The nanobody covered an acidic patch on the small subunit of nitrite reductase (NAD(P)H) from Dietzia: a turn rich in aspartate, the strands on either side of it, and a small group of hydrophobic side chains nearby. All structures and binding effects described here were predicted by evaluating computer-generated interfaces, and none was measured.

Target sequence: MGRRAPRRDRRLPGRRLIPGRGVAALLPDGRQVAVYKIDDDEVRALCNIDPVARAAVMSRGLVGDRAGEPAVISPIGKQAYALADGRGLDDPSHGLSVFPARVAADGTVFVATQPAVRHARVIAA

Starting nanobody: QVQLQESGGGLVQAGGSLTLSCAVSGLTSSNYYIGWFRQAPGKEREFVAAISWFFGSTYYTDSVKGRFTISRDNAKNTVFLQMNSLKPEDTAVYYCAAGSTSTPGRVYNLERYDYWGQGTQVTVSS

Computed backbone of the complex, before any changes:
Amino acid sequence: MGRRAPRRDRRLPGRRLIPGRGVAALLPDGRQVAVYKIDDDEVRALCNIDPVARAAVMSRGLVGDRAGEPAVISPIGKQAYALADGRGLDDPSHGLSVFPARVAADGTVFVATQPAVRHARVIAA
Amino acid sequence: QVQLQESGGGLVQAGGSLTLSCAVSGLTSSNYYIGWFRQAPGKEREFVAAISWFFGSTYYTDSVKGRFTISRDNAKNTVFLQMNSLKPEDTAVYYCAAGSTSTPGRVYNLERYDYWGQGTQVTVSS
């Protein structure tokens, strides 16, 4: 049997996810991501560190809609971030990096270990 | 209210290409899937492709992967289906459909979609 190629994604069982709720996941390089279930086919993965609060709290954020687009709101400072590209909707100088993520046919969630949309990395205080 | 209008259908030779368009109006603040379905004579309507409106995630039935590409232009409220390497079995009426993310079900299920266009005929000659 040949060796499998090194894993390029983080795997989560889909049953951990509840629509409108986030879970935190740790990537191999130590970065934390918040993974949100939108529906049976769509998940979003964004950096778990709120850059304004400097705290790893975004998985506990409120998922909803802000000004006509899907967003997550920090549980601490009320800052909203777009789920599509991570940009700060209240303060554009801040954002959350966005990691590609998908749901497999068996419900397993895959999260890429590198972001597709990059924002400044912030270390939790 | 969401309204959908397809265009771009026609007659094309096998191996050719065609681009379908779906003009979308009336989208609310909710995220939507915009999907393409097709129905050949005597067959049930089947899933072809879908795109998440705000997130851009794409989904394809196996028989069109690598040949068809779904995309969107949110500034023009339009979804496109680029169909390459067309085969006679791709002949069908193609329907654009929209379903809110609040509607239960998988993206490939017809019941997921609340709004439908009138369809555009694609005919692929041998």
């Amino acid at each position: 049997m040949g060796r499998r190629a090194p894993r390029r994604d983080r795997r989560l069982p889909g049953r951990r996810l509840i629509p409108g709720r986030g879970v935190a996941a740790l990537l191999p390089d130590g970065r934390q991501v918040a993974v949100y279930k939108i529906d049976d086919d769509e998940v979003r993965a964004l950096c778990n560190i709120d850059p304004v609060a400097r705290a790893a709290v975004m998985s506990r954020g409120l998922v909803g809609d802000r000004a006509g687009e899907p967003a997550v709101i920090s549980p601490i400072g009320k800052q909203a971030y777009a789920l599509a590209d991570g940009r700060g909707l209240d303060d554009p100088s801040h954002g959350l990096s966005v990691f590609p993520a998908r749901v497999a046919a068996d419900g397993t969630v895959f999260v890429a270990t590198q972001p597709a949309v990059r924002h400044a990395r912030v270390i939790a205080a | 209210q969401v309204q959908l209008q397809e265009s771009g259908g026609g007659l094309v030779q096998a191996g050719g290409s065609l681009t379908l368009s779906c003009a979308v109006s009336g989208l609310t603040s909710s995220n939507y899937y915009i999907g393409w379905f097709r129905q050949a004579p005597g067959k049930e309507r089947e899933f072809v492709a879908a795109i998440s409106w705000f997130f851009g995630s794409t989904y394809y039935t196996d028989s069109v992967k690598g040949r068809f590409t779904i995309s969107r232009d949110n500034a023009k409220n339009t979804v496109f289906l680029q169909m390459n390497s067309l085969k006679p079995e791709d002949t069908a009426v193609y329907y654009c459909a929209a379903g809110s993310t609040s509607t239960p079900g998988r993206v490939y299920n017809l019941e997921r979609y609340d709004y439908w266009g009138q369809g555009t005929q694609v005919t692929v000659s041998s």

Numbering is sequential along each chain, with no antibody scheme applied. At the start, binder Phe54 and Phe55 in CDR2 lay against the area around target Pro70. Binder Ser52, Ser57 and Tyr59 hydrogen-bonded to target Glu42, while Arg106 and Arg112 in CDR3 formed salt bridges with target Asp41 and Asp39, respectively.

## Trial 1: positions 54, 55 and 101

With Phe54 to Leu, Phe55 to Tyr and Thr101 to His, the nanobody was predicted to bind more tightly than the starting design, and it became the running best. His101 kept threonine's contact with target Ile38, reached Glu42 and hydrogen-bonded to Asp39. Leu54 exchanged target Glu69 for Ala84, and Tyr55 retained the old ring's contacts except Pro70.

Elsewhere, binder Ser29 left target Gly68, and binder Ser52 lost its hydrogen bond. A histidine donor plausibly suited the acidic turn, but the three effects could not be separated here.

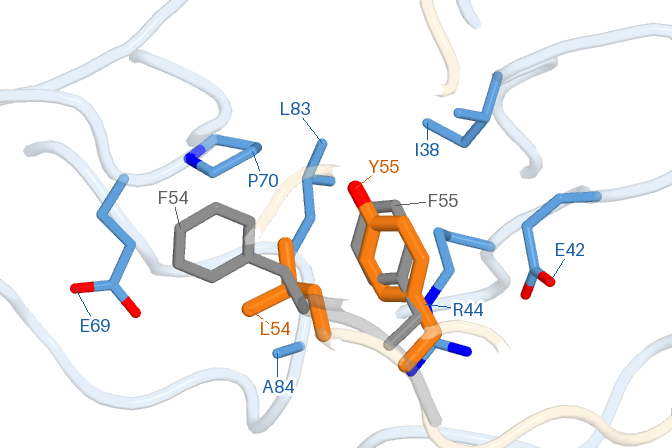
Phe55 to Tyr and Phe54 to Leu near target Ile38, Pro70 and Ala84, with old side chains gray, new ones orange and target residues blue. Dashes in these pictures mark polar contacts in a single prediction; the discussion ignores those that don't recur across predictions.

## Trial 2: position 55

Tyr55 to Asp made predicted binding much weaker. The tyrosine had rested against target Ile38, Glu42, Arg44, Leu83 and Ala84, whereas the variant could not be placed reliably. Aspartate probably offered too little surface for that pocket and brought a negative charge close to target Glu42.

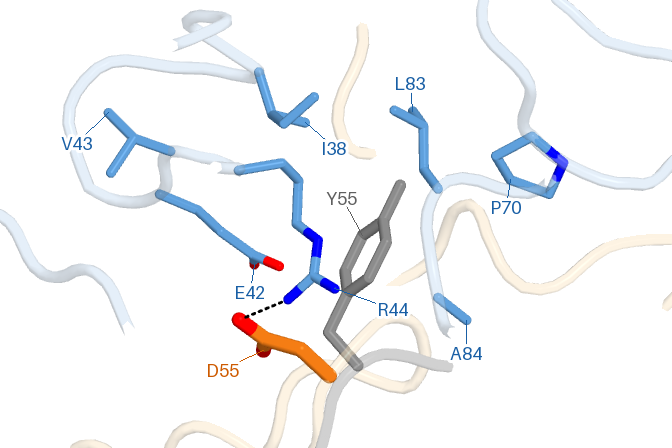
Tyr55 to Asp among target Ile38, Glu42, Arg44 and Leu83.

## Trial 3: positions 29, 55 and 59

Combining Ser29 to Gly, Tyr55 to Ile and Tyr59 to Gln gave far lower predicted affinity than the running best, with no dependable binding geometry. Ser29 had no stable contact to lose. The likelier costs were removing the Tyr55 ring from its pocket and disturbing Tyr59's hydrogen bonds to target Glu42 and the Asp41 backbone.

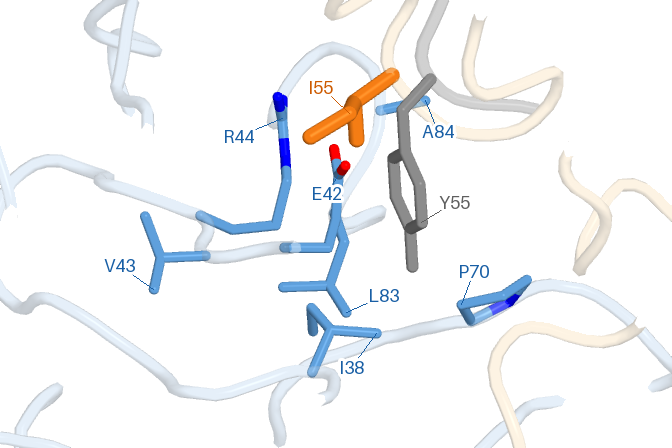
Tyr55 to Ile beside target Ile38, Arg44 and Leu83.

## Trial 4: position 53

Predicted binding was stronger after Trp53 to Leu, and this substitution was carried forward. Neither side chain touched the target consistently, so the contacts did not explain the gain. An indirect effect on the shape of CDR2 was one possibility.

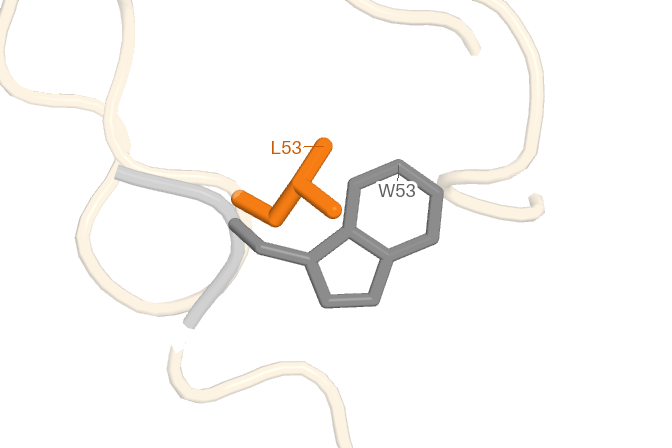
Trp53 to Leu, with no target residue near enough to be drawn.

## Trial 5: positions 33, 52 and 55

The variant carrying Tyr33 to Arg, Ser52 to Asp and Tyr55 to Leu was predicted to bind more weakly than the running best. Arg33 replaced a hydrogen bond to target Asp39 with salt bridges to Asp39 and Asp41. However, binder Asp52 put its own negative charge near Asp39, and Leu55 no longer reached target Leu83 or Ala84.

The nanobody also shifted, gaining some contacts but breaking the hydrogen bonds from His101 to target Asp39 and from Tyr59 to the target Asp41 backbone. Repulsion and poorer packing may have outweighed the new salt bridges.

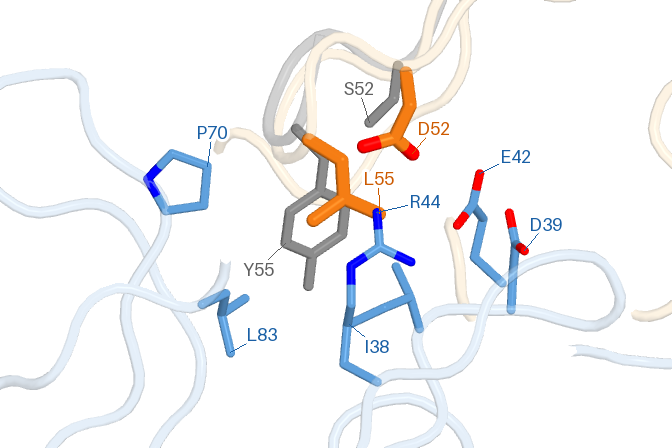
Tyr55 to Leu and Ser52 to Asp near target Ile38, Asp39 and Glu42, with the old binder superimposed on the new pose.

## Trial 6: position 31

Asn31 to Arg left predicted affinity essentially unchanged, so the running best kept asparagine. Where this CDR1 residue had only grazed target Pro70, arginine lay against it, formed a salt bridge with Asp65 and hydrogen-bonded to the Gly68 backbone. The cost of ordering and desolvating a long, charged side chain may have cancelled those gains.

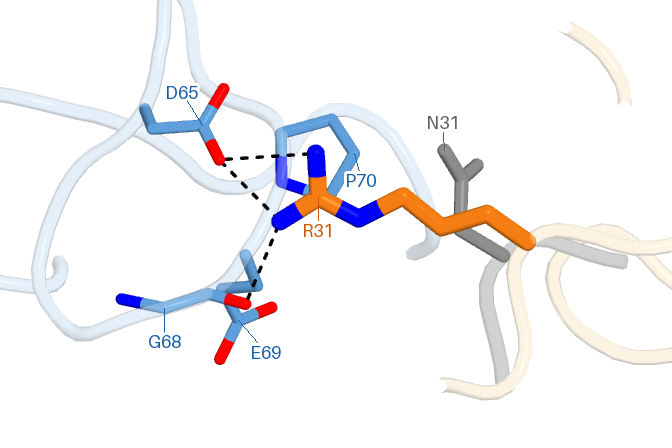
Asn31 to Arg beside target Asp65, Gly68 and Pro70.

## Trial 7: position 57

Changing Ser57 to Tyr lowered predicted affinity sharply. Serine's hydrogen bond to target Glu42 gave way to ring packing on that residue and hydrogen bonds to target Arg44 and the Ala101 backbone. Binder Ser52 regained its bond to Glu42, while His101 lost contact with it. The contacts alone did not account for so large a drop, though a bulky ring may have crowded the glutamate.

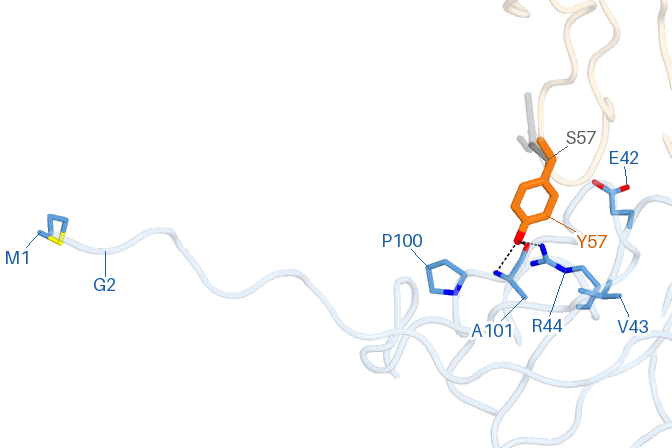
Ser57 to Tyr near target Glu42, Arg44 and Ala101.

## Trial 8: positions 55 and 101

Predicted binding was much weaker with Tyr55 to Phe and His101 to Ser. Phenylalanine still filled the pocket, but serine only brushed target Asp39, giving up histidine's hydrogen bond there and its packing against Ile38 and Glu42. The binder moved, its Arg112 lost the salt bridge to Asp39, and its Leu54 left target Ala84. A looser hold on Asp39 probably contributed.

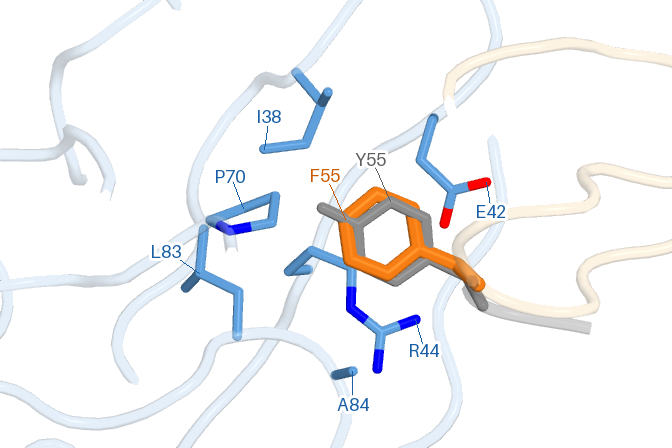
Tyr55 to Phe among target Ile38, Arg44, Pro70 and Leu83.

## Trial 9: positions 55, 57 and 107

Together, Tyr55 to Phe, Ser57 to Gly and Val107 to Asp gave far lower predicted affinity, and no convincing complex emerged. Glycine lacked the hydroxyl that had bonded to target Glu42. Binder Val107 had both lain against target Asp41 and bonded to it through the main chain, so aspartate there would probably have been repelled.

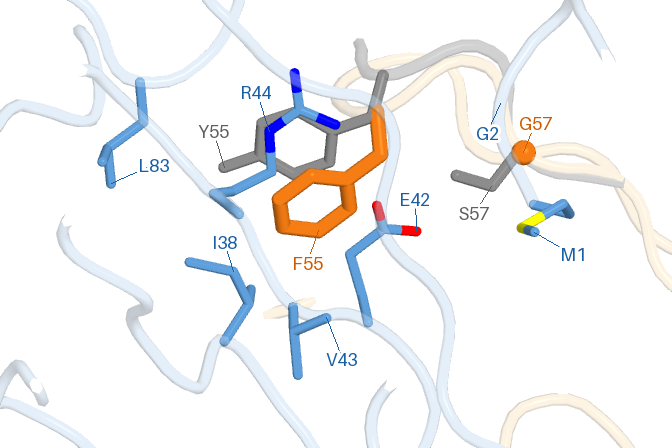
Tyr55 to Phe and Ser57 to Gly near target Ile38, Glu42 and Arg44, with the variant overlaid on the earlier pose.

## Trial 10: positions 52, 54 and 57

With Ser52 to Thr, Leu54 to Ile and Ser57 to Asn, the design was predicted to bind far more weakly. Its placement became uncertain, although each substitution was chemically modest. Branching next to the backbone at 52 and 54 might have distorted CDR2, where Leu54 had touched target Pro70 and Ala84, or asparagine might have failed to reproduce serine's bond to target Glu42.

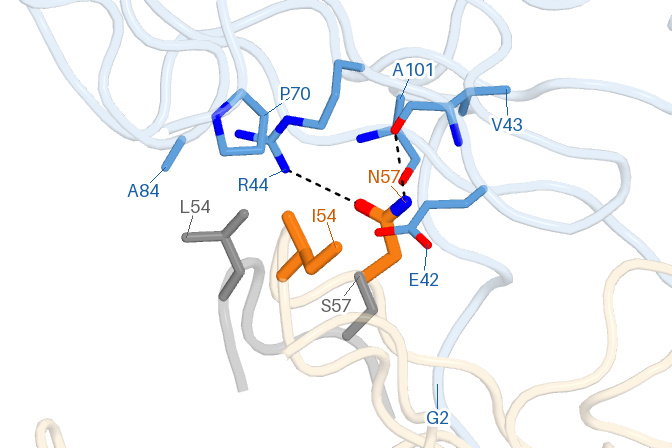
Ser57 to Asn and Leu54 to Ile near target Glu42, Pro70 and Ala84.

## Trial 11: position 57

Ser57 to Arg, on its own, made predicted binding much weaker and left the nanobody without a well-defined orientation. Arginine could in principle have paired with target Glu42, serine's partner. Taken with the tyrosine result, this suggested that fit mattered more here than opposite charge.

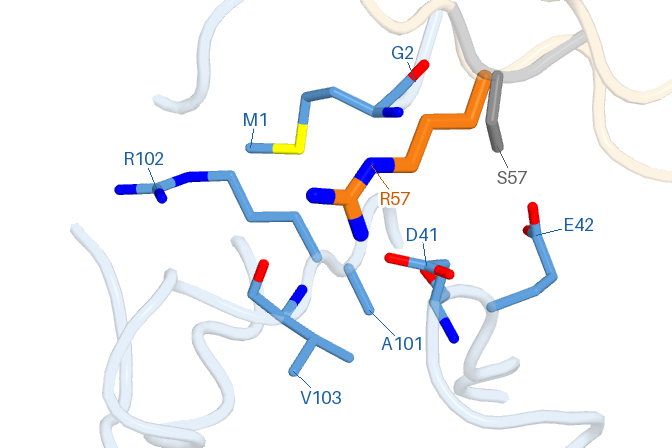
Ser57 to Arg near target Asp41, Glu42 and Arg102, with the variant placed in the earlier pose.

## Trial 12: position 59

Predicted affinity was far lower after Tyr59 to Leu, and the complex could not be modelled with confidence. Tyrosine had lain against target Asp41 while hydrogen-bonding to its backbone and to Glu42. Leucine had neither a flat ring nor a hydroxyl, which likely made it a poor match for this polar turn.

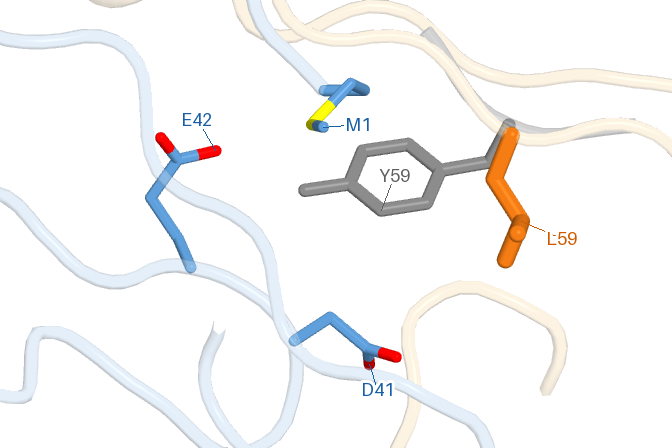
Tyr59 to Leu beside target Asp41 and Glu42, with the variant overlaid on the earlier pose.

## Trial 13: positions 52, 56 and 107

Ser52 to Ile, Gly56 to Phe and Val107 to Leu produced much weaker predicted binding, with no trustworthy arrangement on the target. Previously, Ser52 had skimmed target Glu42, Val107 had held target Asp41, and Gly56 had made no lasting contact. All three substitutions added bulk, so crowding was plausible, as was the loss of a loop conformation that depended on glycine.

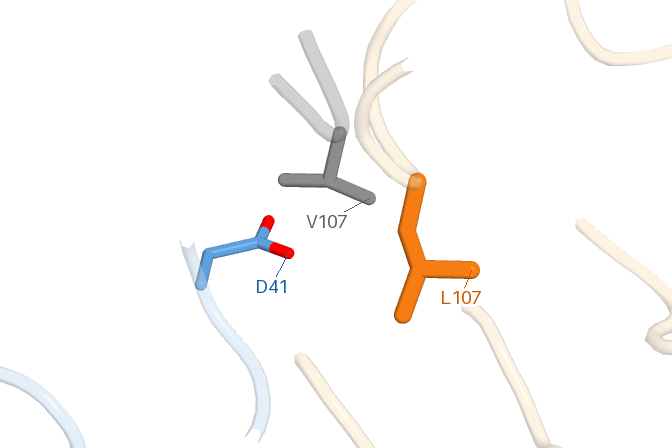
Val107 to Leu next to target Asp41.

## Trial 14: positions 51, 52 and 59

A design with Ile51 to Leu, Ser52 to Asn and Tyr59 to Ile was predicted to bind much more weakly. Its interface remained unresolved. Binder Ile51 and Ser52 had offered little or no direct contact, and trial 12 suggested that losing Tyr59's grip on target Asp41 and Glu42 could have been enough.

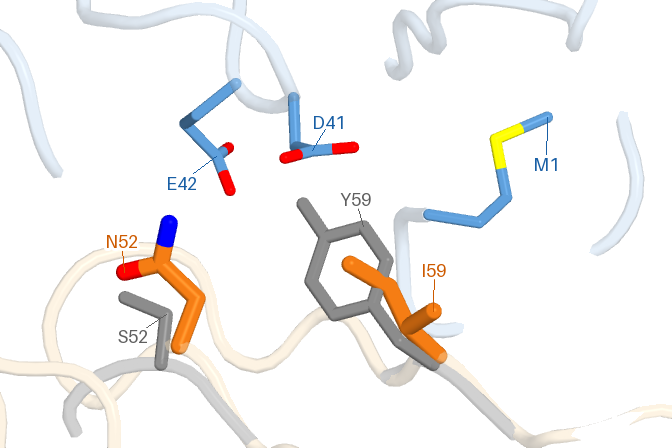
Tyr59 to Ile and Ser52 to Asn near target Asp41 and Glu42, with the variant superimposed on the earlier pose.

## Trial 15: position 55

Tyr55 to Phe, now tested alone, lowered predicted affinity. Both rings touched target Ile38, Glu42, Arg44, Leu83 and Ala84, so the contacts did not reveal why. The hydroxyl may have suited the pocket's charged rim, even without an identified hydrogen bond. The loss was smaller than in trials 8 and 9, implying that the accompanying substitutions there had added to the cost.

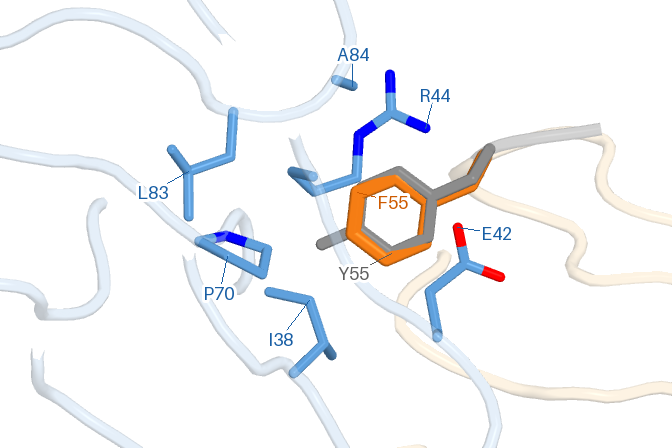
Tyr55 to Phe surrounded by target Ile38, Glu42, Arg44, Leu83 and Ala84.

## Trial 16: positions 51 and 112

Pairing Ile51 to Pro with Arg112 to Ser left predicted binding far weaker and the binding mode undetermined. Serine could not replace arginine's salt bridge to target Asp39. Proline, at a position with no regular target contact, may also have disrupted the backbone at the start of CDR2.

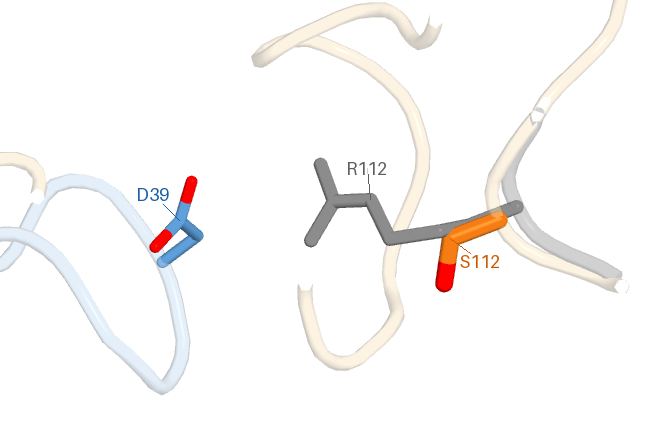
Arg112 to Ser beside target Asp39, with the variant placed in the earlier pose.

## Trial 17: positions 31 and 33

Asn31 to Arg with Tyr33 to Trp gave higher predicted affinity, and both entered the running best. Arg31 again engaged target Asp65, Gly68 and Pro70. Trp33 preserved tyrosine's hydrogen bond to target Asp39, while its larger ring lay against Asp41 and Glu42.

Binder Tyr59 and Arg106 gained hydrogen bonds to the target Val103 backbone, although Tyr59 lost its bond to Glu42. The backbone of binder Gly105 also bonded to target Asp40. Since Arg31 alone had been neutral, the gain probably came from tryptophan or from the two acting together.

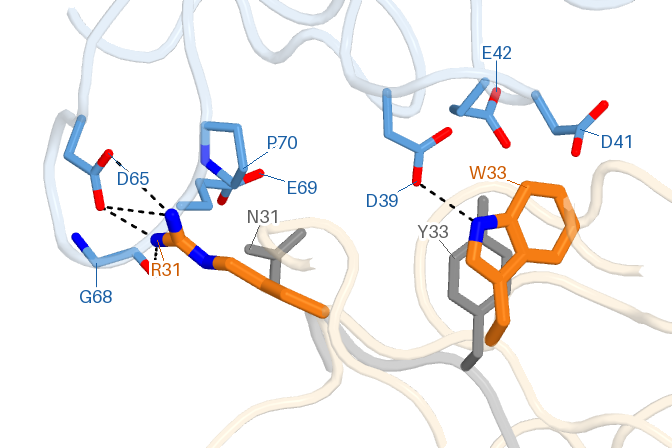
Tyr33 to Trp and Asn31 to Arg near target Asp39, Asp41, Glu42, Asp65 and Pro70.

## Trial 18: position 106

After Arg106 to Ser, the nanobody was predicted to bind far more weakly than the new running best, and its position was no longer clear. Arginine had stretched across target Asp40 and Asp41, forming a salt bridge with the latter and hydrogen bonds to the backbone of target Val103, Ala104 and Ala105. Serine, short and uncharged, presumably could not span those two segments.

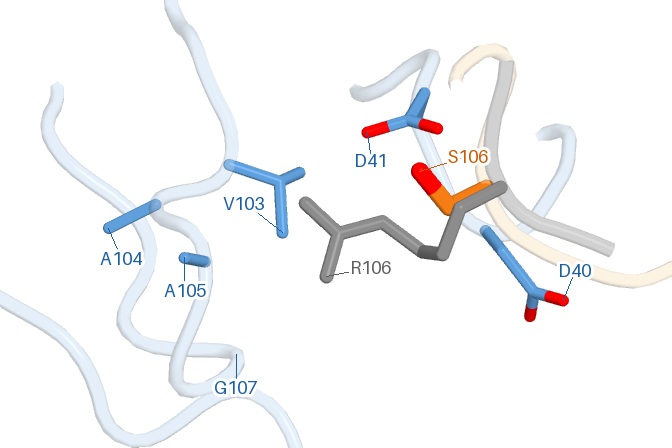
Arg106 to Ser near target Asp40, Asp41, Val103 and Ala105, with the variant overlaid on the earlier pose.

## What the predictions favored

The best design overall came from trial 17. It carried Asn31 to Arg, Tyr33 to Trp, Trp53 to Leu, Phe54 to Leu, Phe55 to Tyr and Thr101 to His. Its interface was modelled with confidence, and it was predicted to bind far more tightly than the start.

Final nanobody: QVQLQESGGGLVQAGGSLTLSCAVSGLTSSRYWIGWFRQAPGKEREFVAAISLLYGSTYYTDSVKGRFTISRDNAKNTVFLQMNSLKPEDTAVYYCAAGSHSTPGRVYNLERYDYWGQGTQVTVSS

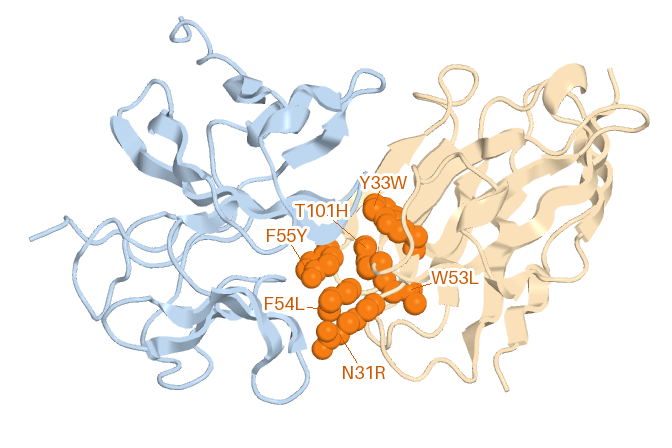
The whole final complex, with the target pale blue, the binder pale orange and the side chains that differ from the start as orange spheres.

The predictions favored a binder that surrounded the target's acidic turn, Asp39 to Glu42, with well-placed donors and positive charges. On the binder, that meant arginines at 106 and probably 112, a small hydroxyl at 57 and tyrosine at 59. Tryptophan at 33, histidine at 101 and valine at 107 each combined packing with hydrogen bonding, though these positions were changed only in combinations. The neighboring pocket preferred an aromatic ring at binder position 55, with tyrosine ahead of phenylalanine, and leucine was favored over tryptophan at 53 despite making no steady contact.

The predictions argued against acidic side chains facing the turn, larger residues at 57, and giving up the rings at 55 and 59 or the long arginine at 106. Extra contacts, even salt bridges, did not by themselves ensure stronger predicted binding.